How changes in a minibinder alter its predicted fit to an ABM domain-containing protein

The target is an ABM domain-containing protein from Actinomycetes, and the sequence used here may be one domain of it. The binder is a minibinder of 78 residues. All structures and binding outcomes described here were computed, not measured at the bench.

Target sequence: MRATWLKVVPDQLSRSLEFYRSSVLPELEQLDGFCSASLMVDHPACRRAVACSTFDSMDAMARNRDRATELRSRRVRELGAEVIDVAEFELAIAHLRVPELV
Starting binder sequence: SWRYLELDLPYPDEDGAPVEVRVLEKADDVAAVSAERYRDFIEVVLEFPDGSLRPIFLPLLDEGGSARVLISYPARSQ

A model of the two together, with the target as the first chain:
């Protein structure tokens, strides 16, 4: 999963979600290994957001990083938003597994 | 094709706590939606009519409050 924390300009929430749906998501679909996306906006202030994309593997996420960065840079520039941070997560919970010899 | 889910949700204070989601919009192929806090994430689980489950992880924004969430996922084909 790649997460981007954003400072956004306060705006009508419904319009921001519609723009995300119509303009942002079609480009995310083109990323290698893309599985799903989410946008979360603090409510009701609408000052902060986090956008997430999930991918089939960590390798797919690494391969698409440069393209994803390019798309994000253009979109935040168009919206007047500011990137606070970007992080990549492996969602598999690493459990210590003792080999089952029983 | 893409399907959409739109939610209002509060942030819970503790791990493993149920999150009371308010579903504002869901596609016809989602039978139920639930959520639970998991460390620095909220796990939203989509249940489909065949009983299969799809987890979606949402990172937290800031301390406290609530959020409006749009989740997009590919339609189940075949």
């Amino acid at each position: 999963m790649r997460a981007t924390w954003l400072k956004v300009v306060p705006d009508q929430l419904s319009r921001s979600l519609e723009f995300y749906r119509s303009s942002v998501l079609p480009e995310l679909e083109q990323l290698d290994g893309f599985c799903s996306a989410s946008l979360m906006v603090d409510h009701p202030a609408c000052r902060r957001a986090v956008a997430c994309s999930t991918f089939d593997s960590m390798d797919a996420m690494a391969r698409n990083r440069d393209r994803a960065t390019e798309l994000r840079s253009r979109r935040v520039r168009e919206l007047g938003a500011e990137v606070i941070d970007v992080a990549e997560f492996e969602l598999a919970i690493a459990h210590l597994r003792v080999p089952e010899l029983v | 094709s893409w399907r959409y889910l739109e939610l209002d949700l509060p942030y819970p204070d503790e791990d493993g706590a149920p999150v009371e989601v308010r579903v504002l919009e869901k596609a016809d192929d989602v039978a139920a939606v639930s959520a639970e806090r998991y460390r620095d994430f909220i796990e939203v689980v989509l249940e489909f009519p065949d009983g299969s489950l799809r987890p979606i992880f949402l990172p937290l924004l800031d301390e406290g409050g609530s959020a409006r969430v749009l989740i997009s996922y590919p339609a189940r084909s075949q």

The starting design was modelled with its last strand lying along a target strand. Backbone hydrogen bonds ran from binder S66, R68, L70 and S72 to target H43, V41, L39 and A37. At one end, binder W2 lay against target E29, F34 and C35, with binder Y4 beside target R21 and L25. At the other end, the binder loop placed L61 among target M40, V41, D42, R48, A49 and V50, while binder P59 covered target W5, V50 and C52. Binder E25 and D62 formed salt bridges with target R21 and R48. Each candidate below was built from the running best at that point.

1. The first candidate combined L61->T/A67->Q/S72->M. It ranked far lower than the starting design, which remained the running best. Before the changes, binder L61 filled a largely greasy site around target M40 and V50, A67 touched M40, and S72 touched L25 while its backbone bonded to A37. The new complex was not placed with confidence, so its contacts cannot be compared. One possible reason is that threonine is smaller and more polar than leucine, but the three changes were not separated.

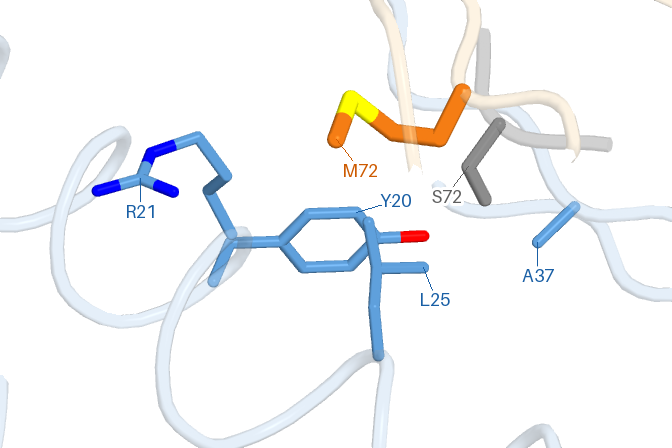
Close-up of S72->M, with the old binder side chain in gray, the new one in orange, and target residues Y20, R21, L25 and A37 in blue. Dashes in these pictures mark polar contacts in a single prediction; the text follows the consensus of the predictions, so the two can differ.

2. Next came Y11->K/L61->N, which was predicted to impair binding; the running best stayed the same. Binder Y11 had rested on target M40, and K11 made no lasting contact. N61 kept only a faint touch on M40 and D42, losing V41, R48, A49 and V50, and the neighboring L60 backbone lost its hydrogen bond to target W5. Polar asparagine probably suited this site less well than leucine, though K11 may share the blame.

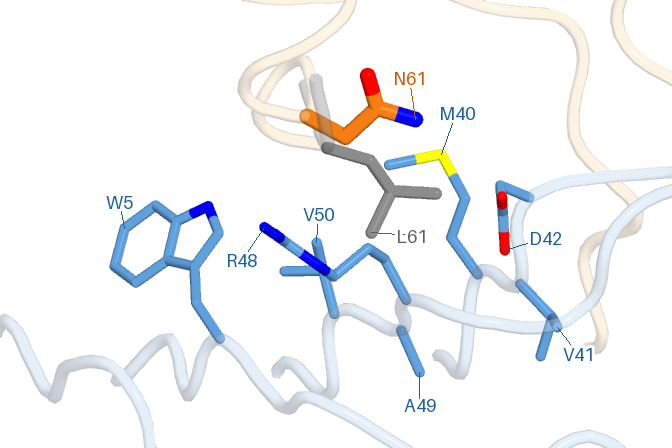
Close-up of L61->N, with target residues W5, M40, V41, D42, R48, A49 and V50.

3. The third candidate carried W2->Y/S72->F. A large predicted loss followed, and neither change was kept. Binder Y2 still met target E29 and reached L25, but it gave up W2's hydrogen bond to E29 and its contacts with F34 and C35. F72 kept the backbone bond to A37 and added Y20 and R21 to its contact with L25. Elsewhere, binder L70 moved off Y20 and onto L17, Y4 left L25, and the salt bridge from binder E25 to target R21 disappeared. Losing that charge pair may have contributed, but the pair of changes does not show which one mattered.

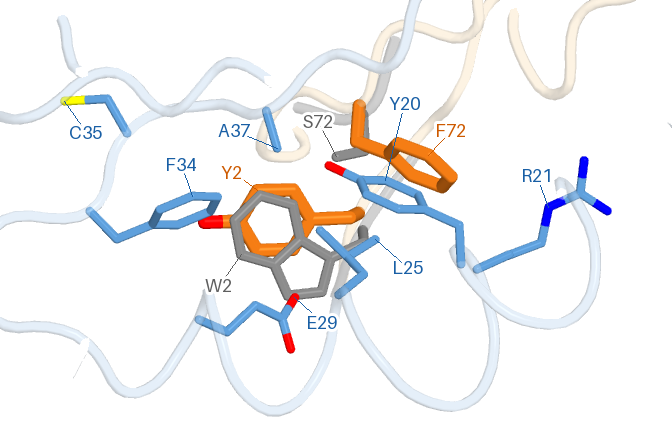
Close-up of S72->F and W2->Y, with target residues Y20, R21, L25, E29, F34, C35 and A37.

4. L60->F/R68->D was then tried on the starting design. Predicted binding was strongly impaired, so the running best was unchanged. Binder L60 had offered a backbone hydrogen bond to target W5. R68 had rested on L13 and H43 while its backbone paired with V41. No trustworthy placement emerged for the new complex. Aspartate is shorter than arginine and opposite in charge, so it was perhaps unable to replace R68's coverage; the effect of F60 remains unknown.

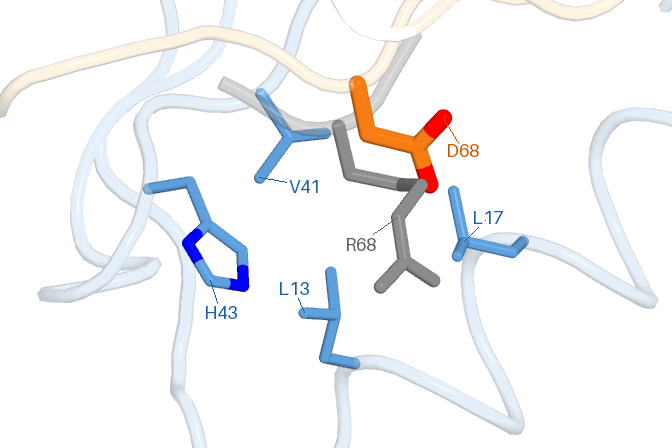
Close-up of R68->D, with target residues L13, L17, V41 and H43.

5. The candidate with W2->Y/Y4->I/R54->N was predicted to be neutral, and the running best was kept. Binder Y2 stayed against target E29 and F34, and its side chain now bonded to the backbone of F34. I4 kept R21 but lost L25, and N54 dropped R54's slight touch on C35 and S36. Binder S72 gained a hydrogen bond to E29, while L60 lost its bond to W5 and R68 its contact with H43. The gains and losses may roughly have cancelled.

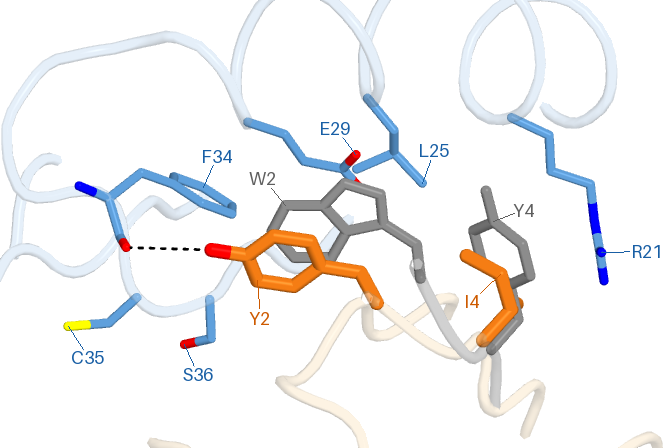
Close-up of W2->Y and Y4->I, with target residues R21, L25, E29, F34, C35 and S36.

6. I56->Y/L61->S/I71->L came next. This candidate ranked lower, and the starting design stayed in place. Y56 made firmer contact with target S36, and L71 kept the same light touch on A37 and S38 as I71. S61, however, only grazed M40 and D42. The binder also lost E25's salt bridge with R21, L60's backbone bond to W5 and R68's contact with H43, while E36 gained contact with R97. Small, polar serine probably filled the space around L61 poorly.

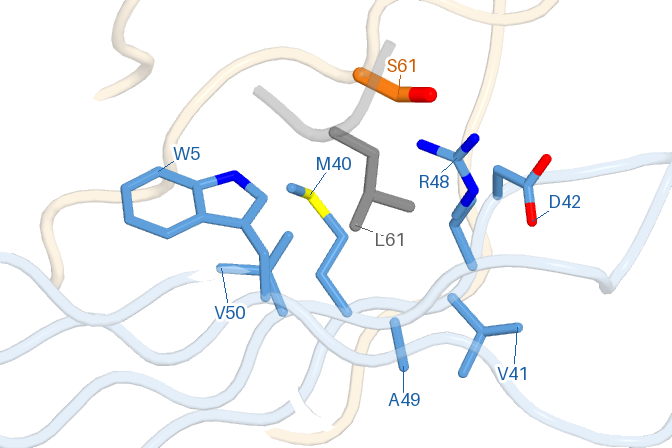
Close-up of L61->S, with target residues W5, M40, V41, D42, R48, A49 and V50.

7. The seventh candidate combined W2->Y/D8->E/S72->Y. It was predicted to improve binding and became the running best, so Y2, E8 and Y72 were carried forward. Binder Y2 kept target E29 and F34 and exchanged W2's bond to E29 for a side-chain bond to the backbone of C35. E8 gained a hydrogen bond to H43, which D8 had not reached. Y72 spread over L25, E29, F34 and A37, bonded to E29, and kept its backbone bond to A37. Tyrosine offers both a ring and a polar hydroxyl, which may suit this mixed patch, though the three changes were not tested apart.

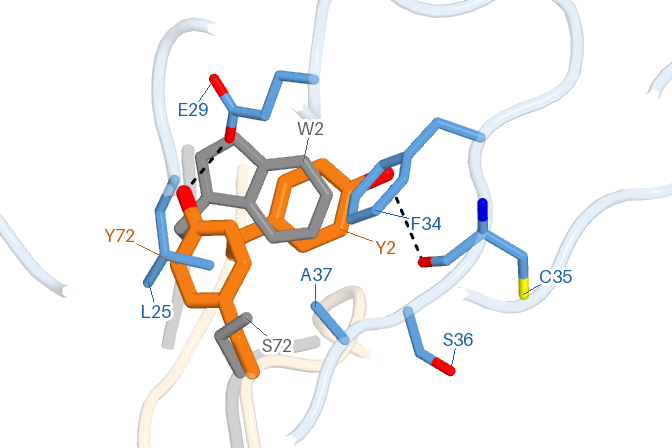
Close-up of S72->Y and W2->Y, with target residues L25, E29, F34, C35, S36 and A37.

8. On this new running best, E47->G/F57->E was predicted to be deleterious and was dropped. Binder position 47 had no target contact before or after. F57 had rested on target M1 and L91, which E57 hardly met. Nearby, binder F41 lost M1 and F89, and E43 lost H95, although E63 formed a salt bridge with R48. A charged glutamate was probably a poor substitute for an aromatic ring beside M1 and L91.

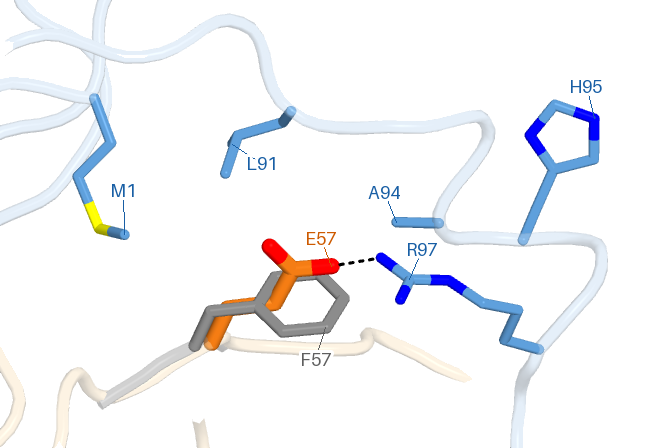
Close-up of F57->E, with target residues M1, L91, A94, H95 and R97.

9. Y2->R/L53->Y followed, and the candidate ranked lower than the running best, which stayed. R2 formed a salt bridge with target E29 but gave up Y2's packing on F34 and its bond to the backbone of C35. Y53 found new contact with R97, while binder Y72 lost A37. The new charge pair perhaps did not make up for the lost aromatic contact, although Y53 was changed at the same time.

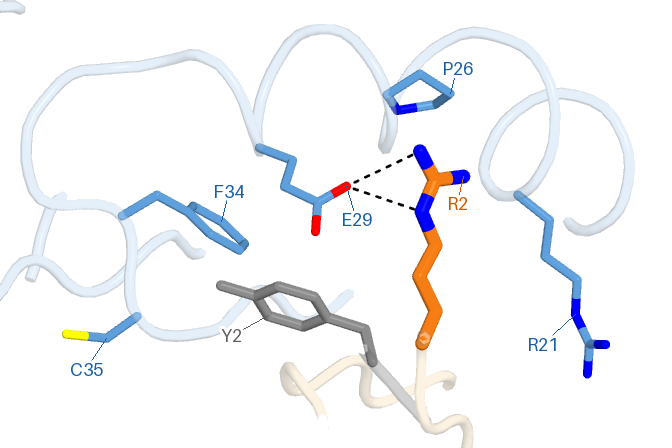
Close-up of Y2->R, with target residues R21, P26, E29, F34 and C35.

10. With S34->A/L61->F/L70->Y, the prediction was a large loss, and the running best held. Binder F61 kept L61's surroundings and also met target V41, so its own contacts do not explain the result. A34 lost S34's hydrogen bond to R97. Y70 kept the backbone bond to L39 but traded Y20 and R21 for L17. At the same end, Y2 lost F34 and its bond to C35, and Y4 lost R21. Tyrosine's extra size at position 70 may have disturbed these neighbors.

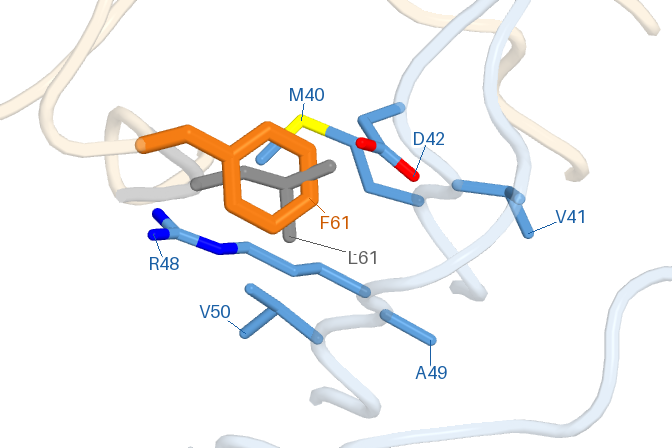
Close-up of L61->F, with target residues M40, V41, D42, R48, A49 and V50.

11. S34->M/L61->V was the next pair. It ranked far below the running best, which was retained. Binder S34 had bonded to target R97, and L61 had packed among M40, D42, A49 and V50. The model gave no dependable position for the altered binder, leaving no new contacts to read. Methionine's side chain lacks serine's hydroxyl, so the bond to R97 was probably lost; valine is also smaller than leucine, and the two effects cannot be separated.

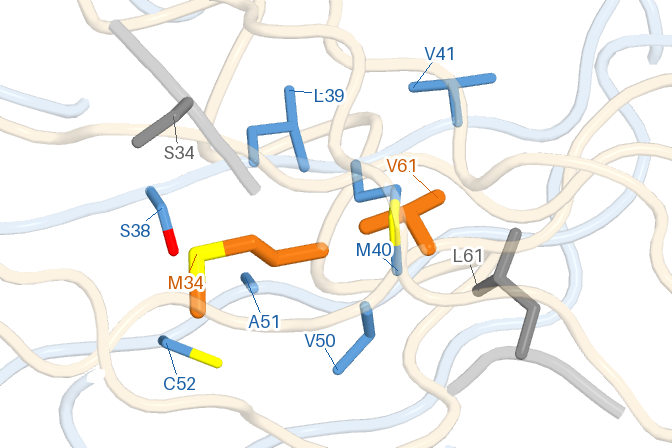
Close-up of L61->V and S34->M laid onto the earlier design's pose, with target residues S38, L39, M40, V41, V50, A51 and C52.

12. The candidate bearing Y38->Q/E43->I/V69->W was predicted to impair binding severely, and nothing was carried forward. In the running best, binder Y38 and E43 both lay against target H95, and V69 touched M40. The model could not settle the new complex with confidence. Tryptophan is much larger than valine and may not have fitted beside M40, but either of the other changes could also have been responsible.

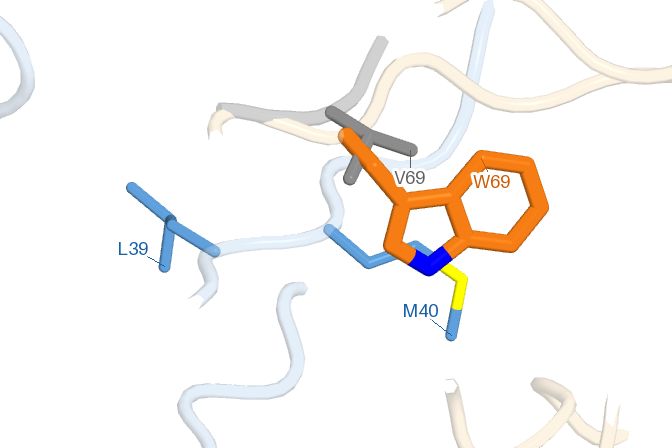
Close-up of V69->W, with target residues L39 and M40.

13. Y4->R/I71->L was tested next; binding was predicted to suffer a large loss, and the running best remained. Binder Y4 had packed on target R21 and L25, and I71 had only brushed A37 and S38. No reliable arrangement was found for the new pair. R4 would bring a positive charge toward the positive R21, a likely source of repulsion.

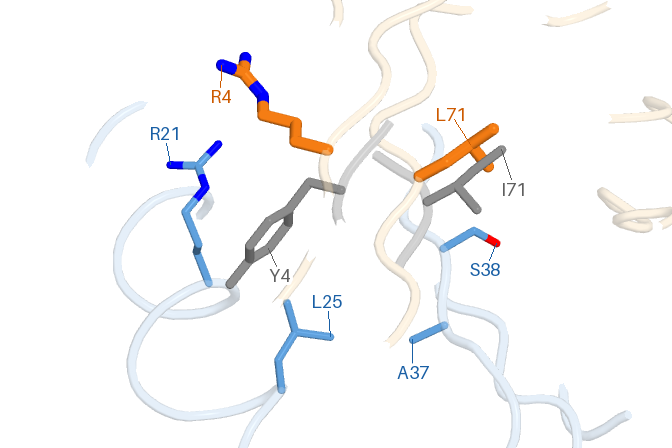
Close-up of Y4->R and I71->L, with target residues R21, L25, A37 and S38.

14. Y38->F/S52->N left predicted binding essentially unchanged, and the running best was kept. Binder F38 lost Y38's contact with target H95, as did the neighboring E43. Position 52 touched nothing on the target in either form. The contact with H95 perhaps contributed little here.

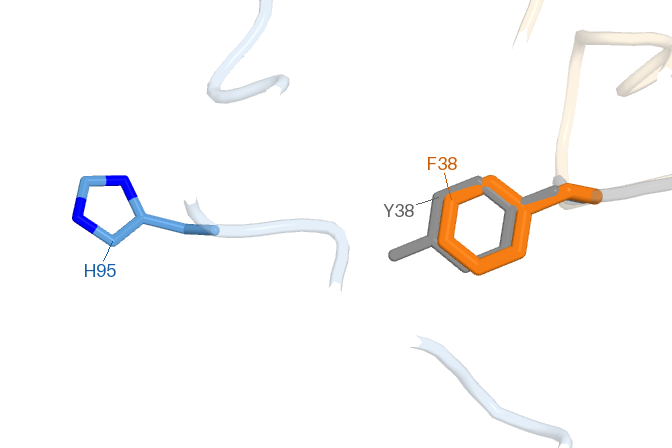
Close-up of Y38->F, with target residue H95.

15. G51->L/P59->N was predicted to be strongly deleterious, so both changes were discarded. Binder position 51 made no target contact before or after. P59 had covered target M1, W5, V50 and C52, and N59 kept only W5 and C52. Polar asparagine was probably less at home than proline on this mostly greasy surface, although L51 could have acted in ways the contacts do not show.

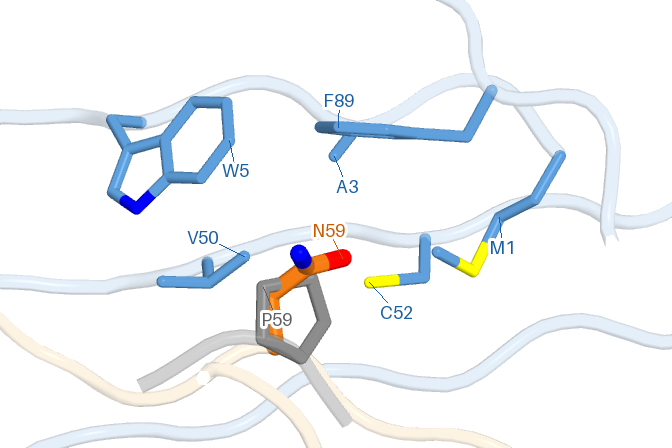
Close-up of P59->N, with target residues M1, A3, W5, V50, C52 and F89.

16. Then Y72->F/Y73->R was tried. It ranked far lower, and Y72 stayed in the running best. Binder F72 kept target L25 and the backbone bond to A37, but it turned from E29 and F34 toward Y20 and R21 and lost the side-chain bond to E29. Y2 picked up L25 and a bond to E29 while losing F34 and its bond to C35, and Y4 lost L25. R73 only grazed S36, as Y73 had. Phenylalanine has no hydroxyl with which to keep Y72's bond, a plausible part of the loss.

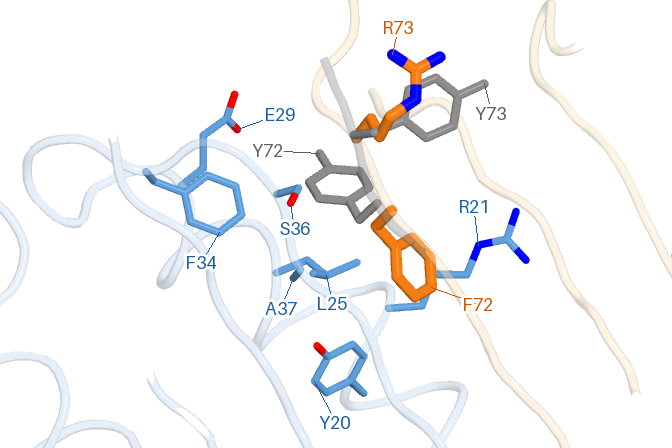
Close-up of Y72->F and Y73->R, with target residues Y20, R21, L25, E29, F34, S36 and A37.

17. P10->N/D62->E ranked higher than the running best and replaced it, adding N10 and E62 to Y2, E8 and Y72. Neither binder P10 nor N10 touched the target. D62 had formed a salt bridge with target R48, whereas E62 made no lasting contact. Binder P59 gained A3, E43 lost H95, and S66 lost its side-chain bond to the backbone of H43. These contacts do not explain the predicted gain.

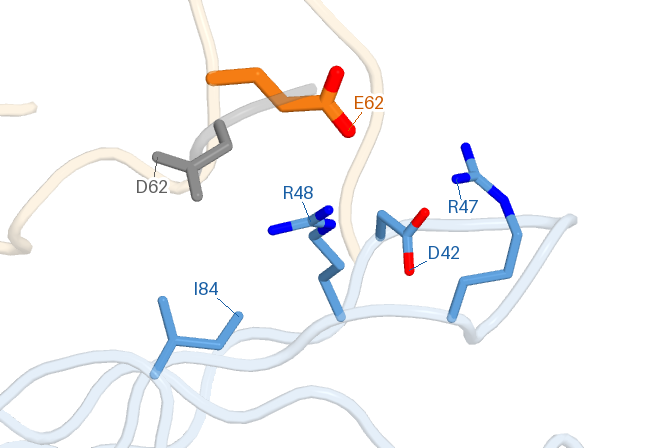
Close-up of D62->E, with target residues D42, R47, R48 and I84.

The last candidate was the overall best, with a large predicted gain over the starting design. It carried W2->Y/D8->E/P10->N/D62->E/S72->Y, and its interface was modelled with confidence.

Final binder sequence: SYRYLELELNYPDEDGAPVEVRVLEKADDVAAVSAERYRDFIEVVLEFPDGSLRPIFLPLLEEGGSARVLIYYPARSQ

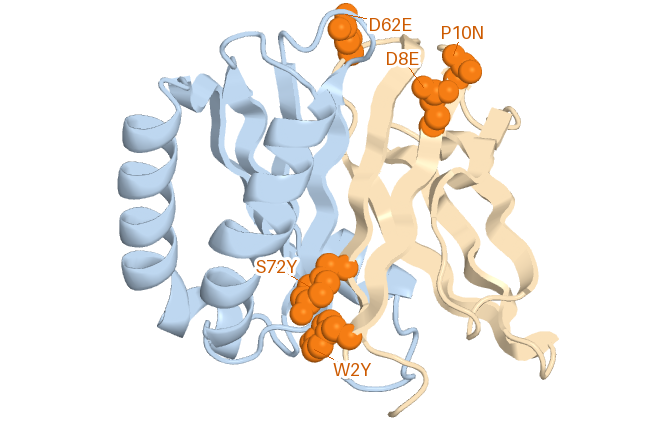
The whole final complex, with the target in pale blue, the binder in pale orange, and the side chains that differ from the start as orange spheres.

What this target wants from a binder, as far as the predictions go, is a strand that pairs with target residues A37 to H43 and well-matched side chains at both ends. Near target L25, E29 and F34, they favor tyrosine at binder positions 2 and 72. Phenylalanine at 72 fared badly in both pairs that contained it, and arginine at 2 ranked lower alongside another change. Position 4 seems to need an uncharged side chain beside target R21: isoleucine was tolerated in a neutral combination, while arginine appeared in a much poorer one.

In the loop, leucine at 61 is the safest choice among M40, V41, A49 and V50. Threonine, asparagine, serine, valine and phenylalanine all appeared in candidates that ranked lower, though never alone. Proline at 59 and phenylalanine at 57 suit the greasy surface nearby, and polar or charged replacements there are best avoided, with the same caution about paired changes. Glutamate at 8 can reach target H43, and glutamate at 25 can pair with R21. At 38, the tyrosine hydroxyl appears dispensable. Glutamate at 62 came with a predicted gain, but its benefit cannot be separated from that of N10, and the contacts offer no reason for it.